The target was phosphoribosyl-ATP pyrophosphatase from Bifidobacterium adolescentis: MKTFESLFAELSEKAATKQAGSLTVDELAKGTHFIGKKIVEEAGETWIAAEYEGADRTAEEMSQLIYHLQVMMIDRGITLEDIYKNL

The starting nanobody, numbered sequentially along its chain, was: QVQLVESGGGMVQPGGSLRLSCAASGFTFSRYDMSWVRRAPGKGPEWVSDISKRSLTIWYADSVKGRFTISRDNAKNTLYLQMNSLKPEDTALYYCARLTMTIAIDSAHWGQGTQVTVSS

The predicted pose of the binder on its target:
Amino acid sequence: MKTFESLFAELSEKAATKQAGSLTVDELAKGTHFIGKKIVEEAGETWIAAEYEGADRTAEEMSQLIYHLQVMMIDRGITLEDIYKNL
Amino acid sequence: QVQLVESGGGMVQPGGSLRLSCAASGFTFSRYDMSWVRRAPGKGPEWVSDISKRSLTIWYADSVKGRFTISRDNAKNTLYLQMNSLKPEDTALYYCARLTMTIAIDSAHWGQGTQVTVSS
């Protein structure tokens, strides 16, 4: 079971080592514009799931949104501390 | 079980066109991002193009931009690649790949591939 922190540590490690076959490394290579479009898309999927598809589907889409937000954090050099100080 | 079956390959002359199809079954196709990957003789895999679940985010490798068009039909569970202005360097085995969108799990399921050969 992953937490927000353990997921970020895992994605950061993949990025630092440029792990072969990693979709995270591939997404980082595609750049900020691509990552941003994925964030917007998964936010929309979350909304649609909440309106029409039930709690299990909504949580699944929220997990995907969280993933892409963390890819953006790595892309922009944003840390967990940077996020938490604004909460 | 996940099945991806590519078709539409063949032999064409430079400047020609082909349309590849990938028939998907055994999963909810509309819930997954999809990709085309190619493997040229003696080379490793090269990402050709990606398309998101609702076709909102599309990506092309620089080598194919302006010549190839990825699309999908979620009602037919089918992924497509329209390949125009084909060049000899496009000769490769083309694979359809399902991209996993689960948390921190990087994976892809591959089809068997369809051969594209571009030669005079």
């Amino acid at each position: 079971m992953k937490t927000f922190e353990s997921l970020f540590a895992e994605l950061s490690e993949k990025a630092a080592t440029k792990q072969a076959g990693s979709l995270t490394v591939d997404e980082l290579a595609k750049g900020t514009h691509f990552i941003g479009k994925k964030i917007v898309e998964e936010a929309g999927e979350t909304w649609i799931a909440a309106e029409y598809e039930g709690a299990d589907r909504t949580a699944e889409e929220m997990s995907q949104l969280i993933y892409h937000l963390q890819v953006m954090m790595i892309d922009r050099g944003i840390t967990l501390e940077d996020i938490y100080k604004n909460l | 079980q996940v099945q991806l079956v590519e078709s539409g390959g063949g032999m064409v002359q430079p400047g020609g066109s082909l349309r590849l199809s990938c028939a998907a079954s055994g999963f909810t196709f509309s819930r997954y991002d999809m990709s085309w990957v190619r493997r040229a003789p003696g080379k490793g895999p090269e990402w050709v193009s990606d398309i998101s679940k609702r076709s909102l985010t599309i990506w092309y490798a620089d080598s194919v931009k302006g010549r190839f068009t990825i699309s999908r039909d979620n009602a037919k569970n089918t992924l497509y690649l329209q390949m125009n202005s084909l060049k000899p360097e496009d000769t490769a085995l083309y694979y359809c790949a399902r991209l996993t969108m689960t948390i921190a799990i990087d994976s892809a399921h591959w089809g068997q591939g369809t051969q594209v050969t571009v030669s005079s």

All structures and binding outcomes described here were predicted by a model, not measured.

The first mutant, I105G, came out ahead of the starting design in the prediction and became the reference. In the binder's CDR3, I105 had made no lasting contact, and the glycine only grazed target K2, L7, E10 and Y67. Its neighbours shifted, however: binder M101 moved from target Q64 to L23, T102 settled against Q64, and I103 formed a main-chain hydrogen bond with the backbone of target S63. Removing the branched side chain probably let the loop seat itself better.

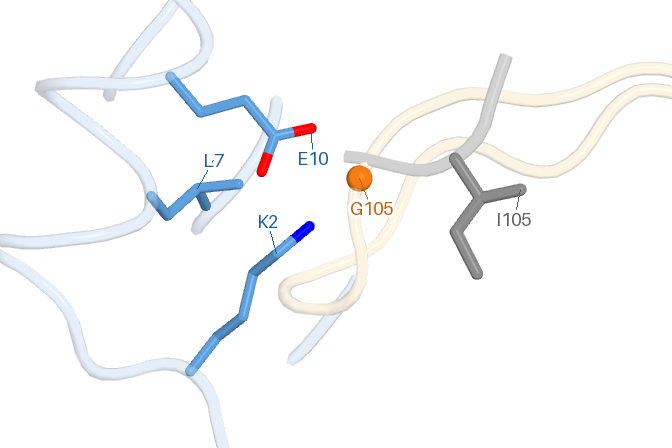
The I105G swap near target K2, L7 and E10, with the old side chain in gray, the new one in orange and target residues in blue. Each close-up shows one of several predicted models, with close polar atoms joined by dashes; the text goes by what most predictions agree on, which may be fewer bonds.

Combining T102S, G105I and D106E was computed to be unfavorable. The glutamate kept binder D106's salt bridge to target K14 and its hydrogen bonds to the S22–T24 stretch. But S102 only brushed target Q64, and binder I103 lost its bonding to target S63, as might be expected from undoing the glycine.

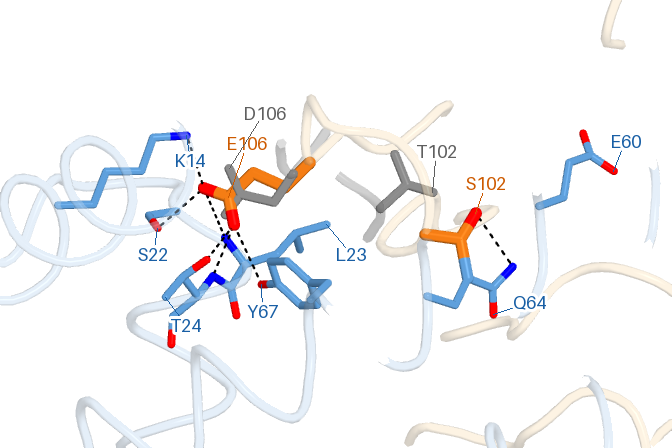
D106E and T102S, with target K14, S22, L23, T24 and Q64.

The R31Y and D106Y mutant underperformed in silico. In CDR1, Y31 still lay against target R57 and removed a pairing of positive charges. Y106, though, merely rested on target G21 and L23, giving up the aspartate's salt bridge and hydrogen bonds. That loss likely outweighed any relief at position 31.

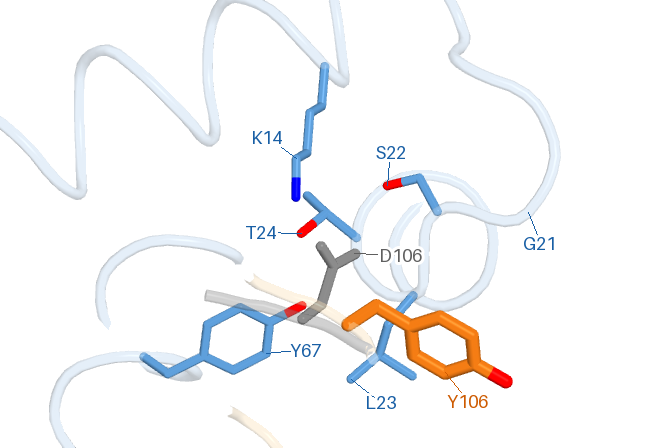
D106Y beside target K14, G21, L23 and T24.

With T57Q and G105Q, the modelled interface deteriorated. In CDR2, T57 had hydrogen-bonded to target E41 and leaned on F34; the longer glutamine lost both contacts and bonded to the backbone of target K38. Q105 found no steady partner, and the backbone pairing of binder I103 with target S63 disappeared again. Either swap could have been responsible.

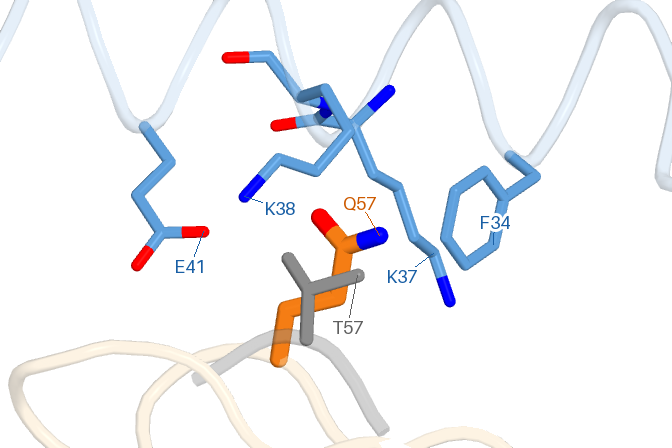
T57Q among target F34, K37, K38 and E41.

T102S together with A104G was predicted to be helpful, and both entered the reference. The smaller S102 fitted against target S63 as well as Q64, while G104 kept the backbone hydrogen bond that alanine had made to target K2. A slimmer loop may have sat more easily against the helix, but the contacts changed little and neither swap could be credited alone.

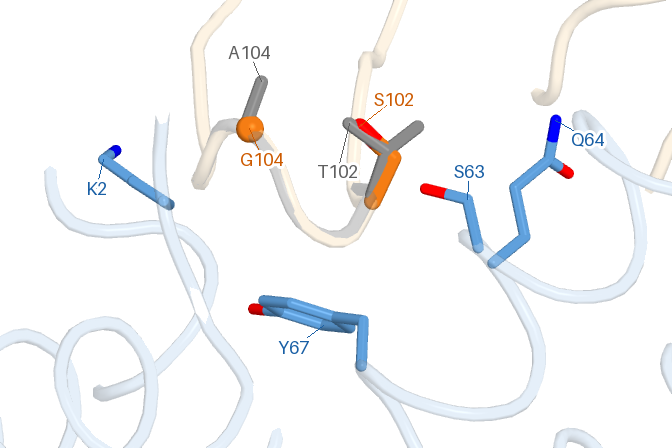
T102S and A104G, with target K2, S63, Q64 and Y67.

The mutant carrying M101K and A108S came out far behind in the prediction. Binder M101 had lain against target L23, Y67 and H68. The lysine left that patch for salt bridges with target E60 and E61, which also brought it near the positive R57. Binder S102 lost its hold on target S63 and Q64, and binder K53 lost a hydrogen bond to Q64. Position 108 had no stable contact either way, so the redirected lysine seemed the likelier cause, its new salt bridges apparently not repaying the disruption.

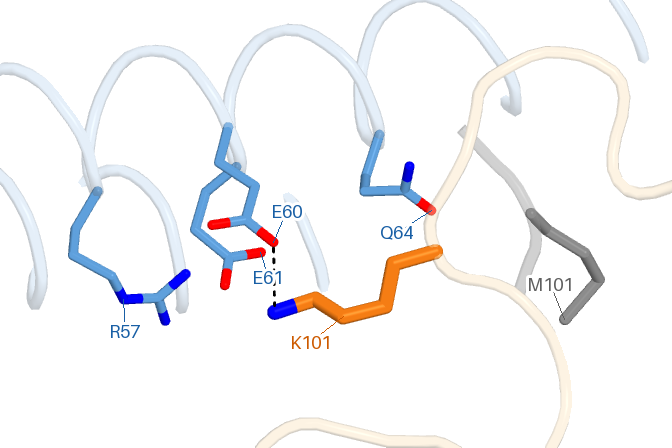
M101K near target R57, E60, E61 and Q64, with the old binder laid onto the new pose.

A triple swap of T100I, M101K and I103M outperformed the reference in silico and replaced it. This time K101 stayed on target L23, Y67 and H68 and added a salt bridge to E27, despite the nearby target K30. Lysine can serve such a site with both its hydrocarbon stem and its charged tip. Binder M103 kept the contacts with target S63 and I66 and exchanged L7 for T3, while I100, like the threonine before it, only skimmed target L23. The lysine's position thus appeared to depend on the surrounding loop, and the gain belonged to the three swaps as a set.

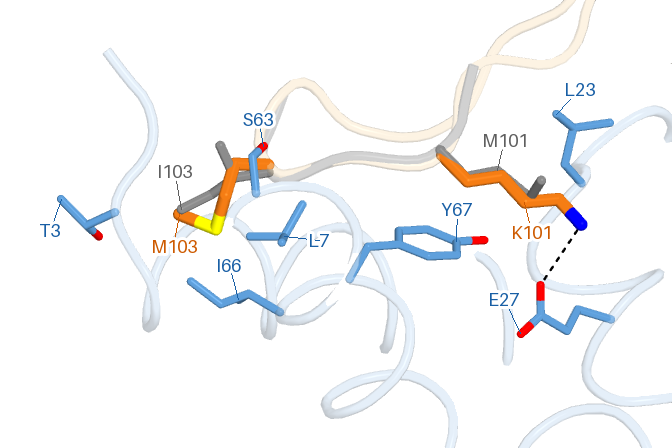
I103M and M101K, with target T3, L23, E27, S63, I66 and Y67.

G104R with D106E was predicted to be harmless but no better, so the reference stood. R104 lost the backbone bond to target K2 and made only glancing contact. E106 again preserved the salt bridge to target K14 and the hydrogen bonds to S22–T24, suggesting that this site could accept a carboxylate on a longer arm.

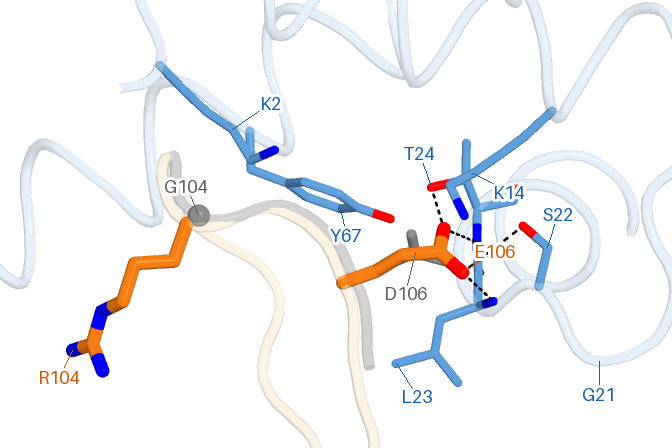
D106E and G104R, with target K2, K14, S22, L23 and T24.

On its own, D106R was computed to be strongly unfavorable. The aspartate's whole polar network gave way to a faint touch on target L23, and binder K101 lost target L23 and E27. A site offering a lysine, hydroxyls and backbone amides suits a negatively charged hydrogen-bond acceptor, and arginine presumably failed on both charge and size.

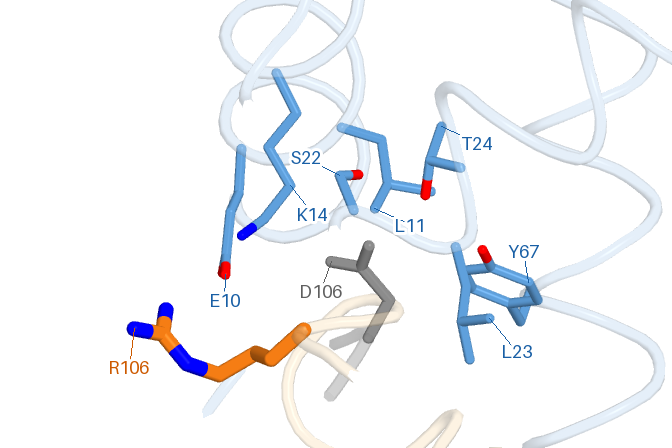
D106R beside target E10, K14, S22, L23 and T24.

The modelled interface deteriorated sharply with D50Y, M103S and D106W. In CDR2, Y50 traded a salt bridge with target K30 for contacts with F34 and K38. The short S103 no longer engaged target S63 or I66, and W106 lay on target L23 without any of the aspartate's polar bonds. With so much lost at once, the damage could not be apportioned.

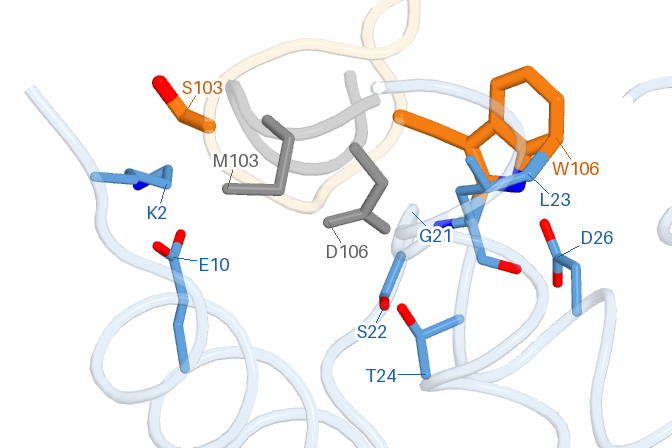
D106W and M103S, with target K2, E10, S22, L23 and T24.

Pairing K53Y with W59D was predicted to be very harmful. In CDR2, K53 had formed salt bridges with target E42 and E61; tyrosine hydrogen-bonded to both but could not offset their charge. D59 still met target K30 and F34, though with much less nonpolar surface than tryptophan, and binder framework residue W47 slipped from target L23 and D26 toward K30. Poorer charge matching and poorer burial may both have contributed.

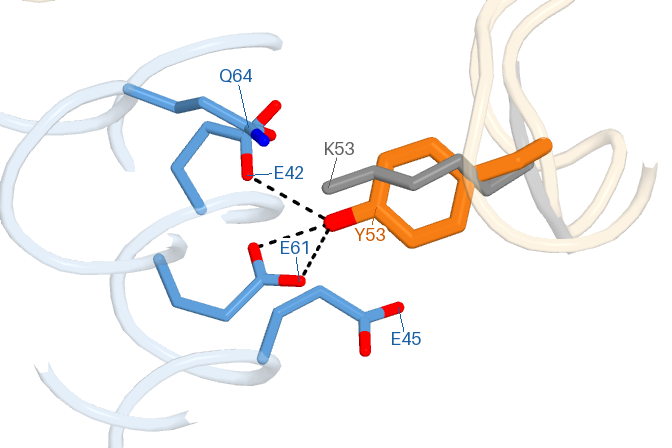
K53Y among target E42, E45, E61 and Q64.

The lone reversion S102T came out about level in the prediction and was not kept. Threonine touched target S63 and Q64 more lightly than serine had, and binder D106 lost a hydrogen bond to target T24. In this version of the loop, either small hydroxyl residue seemed adequate.

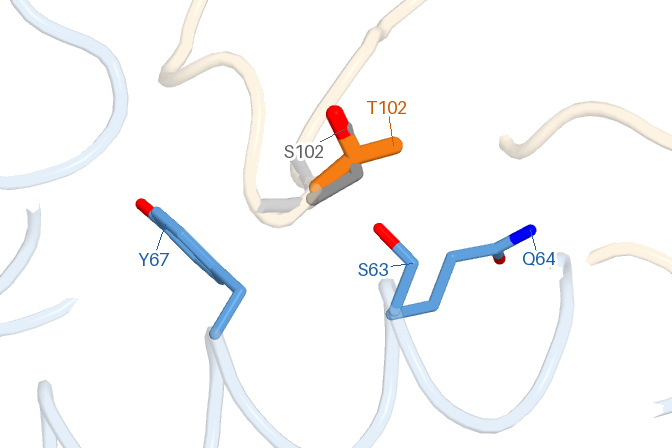
S102T beside target S63, Q64 and Y67.

The D50Y and D106I mutant underperformed badly in silico. The binder could not be placed with confidence, so there were no new contacts to interpret. The swaps had removed the acidic partners of target K30 and K14, a plausible reason for the decline.

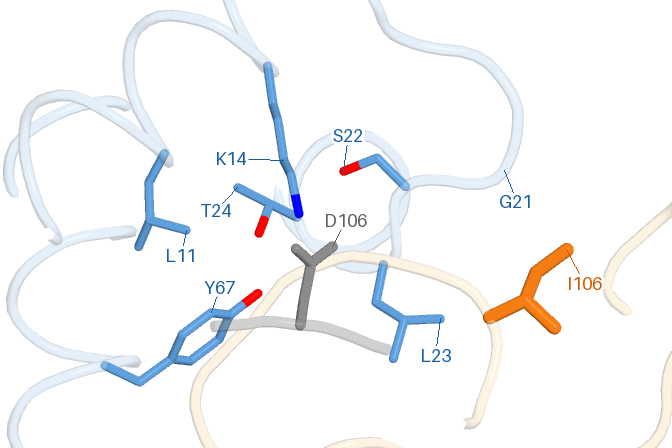
D106I near target K14, S22, L23 and T24, with the mutant laid onto the reference's pose.

A single swap in CDR1, D33G, also fell far behind in the prediction. D33 had formed a salt bridge with target K38, although it sat close to the like-charged E42. With glycine there, no reliable binding arrangement emerged. The salt bridge probably mattered a good deal, though glycine might also have loosened the binder's own loop.

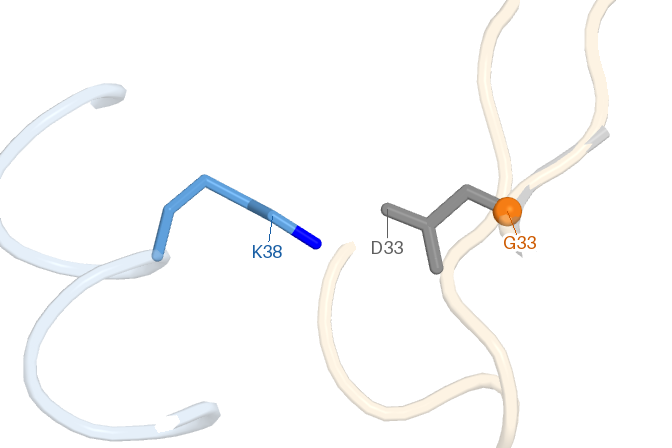
D33G and target K38.

Introducing G104Q and G105W was computed to be highly unfavorable. Q104 lost the backbone bond to target K2, and the bulky W105 scarcely reached target L23. Binder K101 also came off L23, and binder K53 lost its bond to target Q64. Since arginine had been tolerated at 104, suspicion fell mainly on 105, where every replacement of glycine had been part of a poorer mutant.

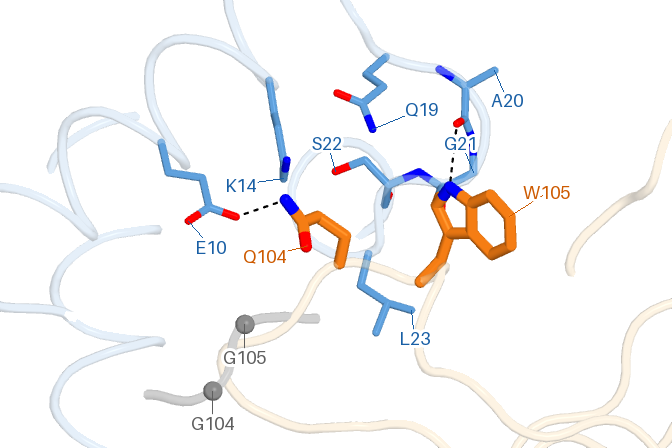
G105W and G104Q near target E10, K14, S22 and L23, with the old binder laid onto the new pose.

S102T combined with M103I was predicted to be harmful. T102 again made only light contact, while I103 kept target S63 and I66 but lay on L7 in place of T3. Because S102T alone had been neutral, the result pointed to position 103, where flexible methionine may have fitted better than branched isoleucine, at least beside threonine.

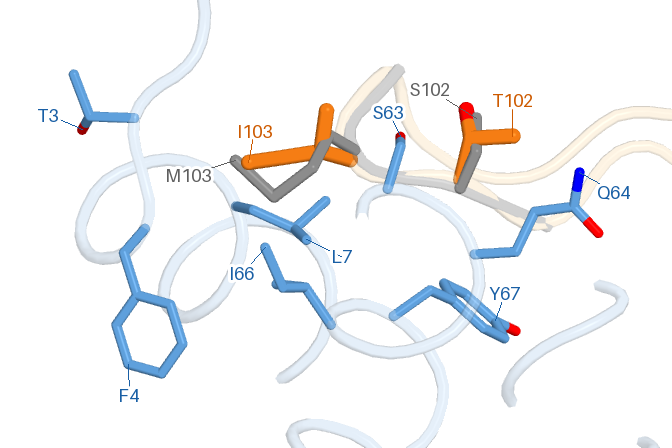
M103I and S102T, with target T3, L7, S63, Q64 and I66.

With G104A and A108S, the modelled interface improved, and this mutant became the reference. A104 made the same backbone bond to target K2 as glycine had, and S108 gave up alanine's slight touch on target L23. These contacts did not explain the gain.

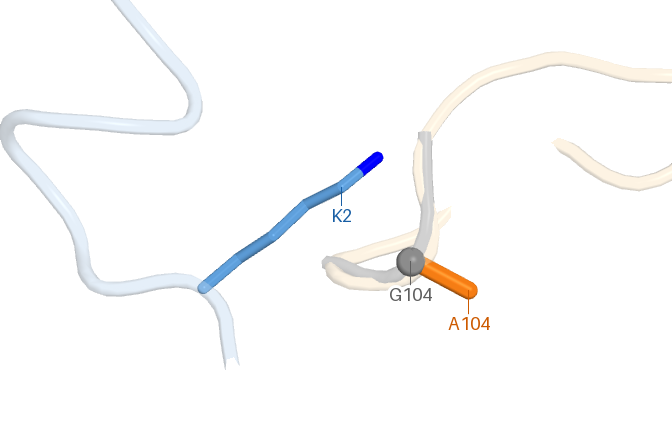
G104A and target K2.

That mutant was the best overall and came out far ahead of the start, with a confidently predicted interface. It carried T100I, M101K, T102S, I103M, I105G and A108S, all in CDR3, with position 104 back at its original alanine.

Its sequence was: QVQLVESGGGMVQPGGSLRLSCAASGFTFSRYDMSWVRRAPGKGPEWVSDISKRSLTIWYADSVKGRFTISRDNAKNTLYLQMNSLKPEDTALYYCARLIKSMAGDSSHWGQGTQVTVSS

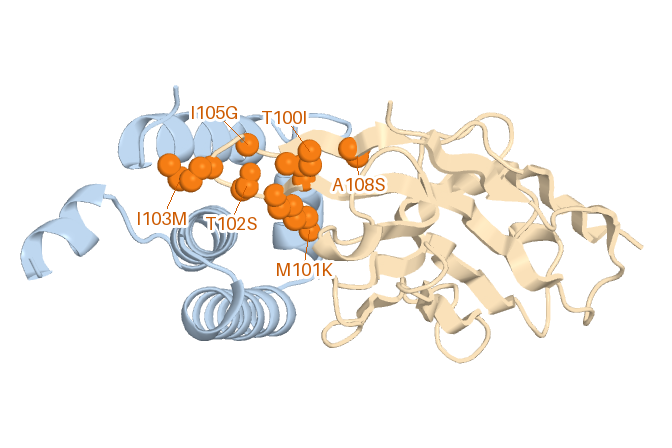
The whole final complex, with the target in pale blue, the binder in pale orange and side chains that differ from the start as orange spheres.

Taken together, the predictions favored a carboxylate at binder position 106, facing target K14 and S22–T24. Glutamate could stand in for aspartate, whereas every mutant with a basic, aromatic or aliphatic residue there fell behind. Elsewhere in CDR3 they favored glycine at 105, a small hydroxyl residue at 102, and methionine at 103, lying against target T3 and I66 with its backbone bonded to S63. Position 101 did best as a long side chain across target L23, Y67 and H68, with lysine appearing in an improved design when it stayed there and reached E27.

Outside CDR3, the favored designs kept their original charge pairs: binder D33 with target K38, D50 with target K30, and K53 with target E42 and E61. They also kept binder T57 bonded to target E41 and the aromatic W59 over target K30 and F34, although of these positions only 33 was tested alone. The changes to avoid, by these predictions, were removing those charges, crowding position 105, and gaining new contacts at the price of unseating CDR3.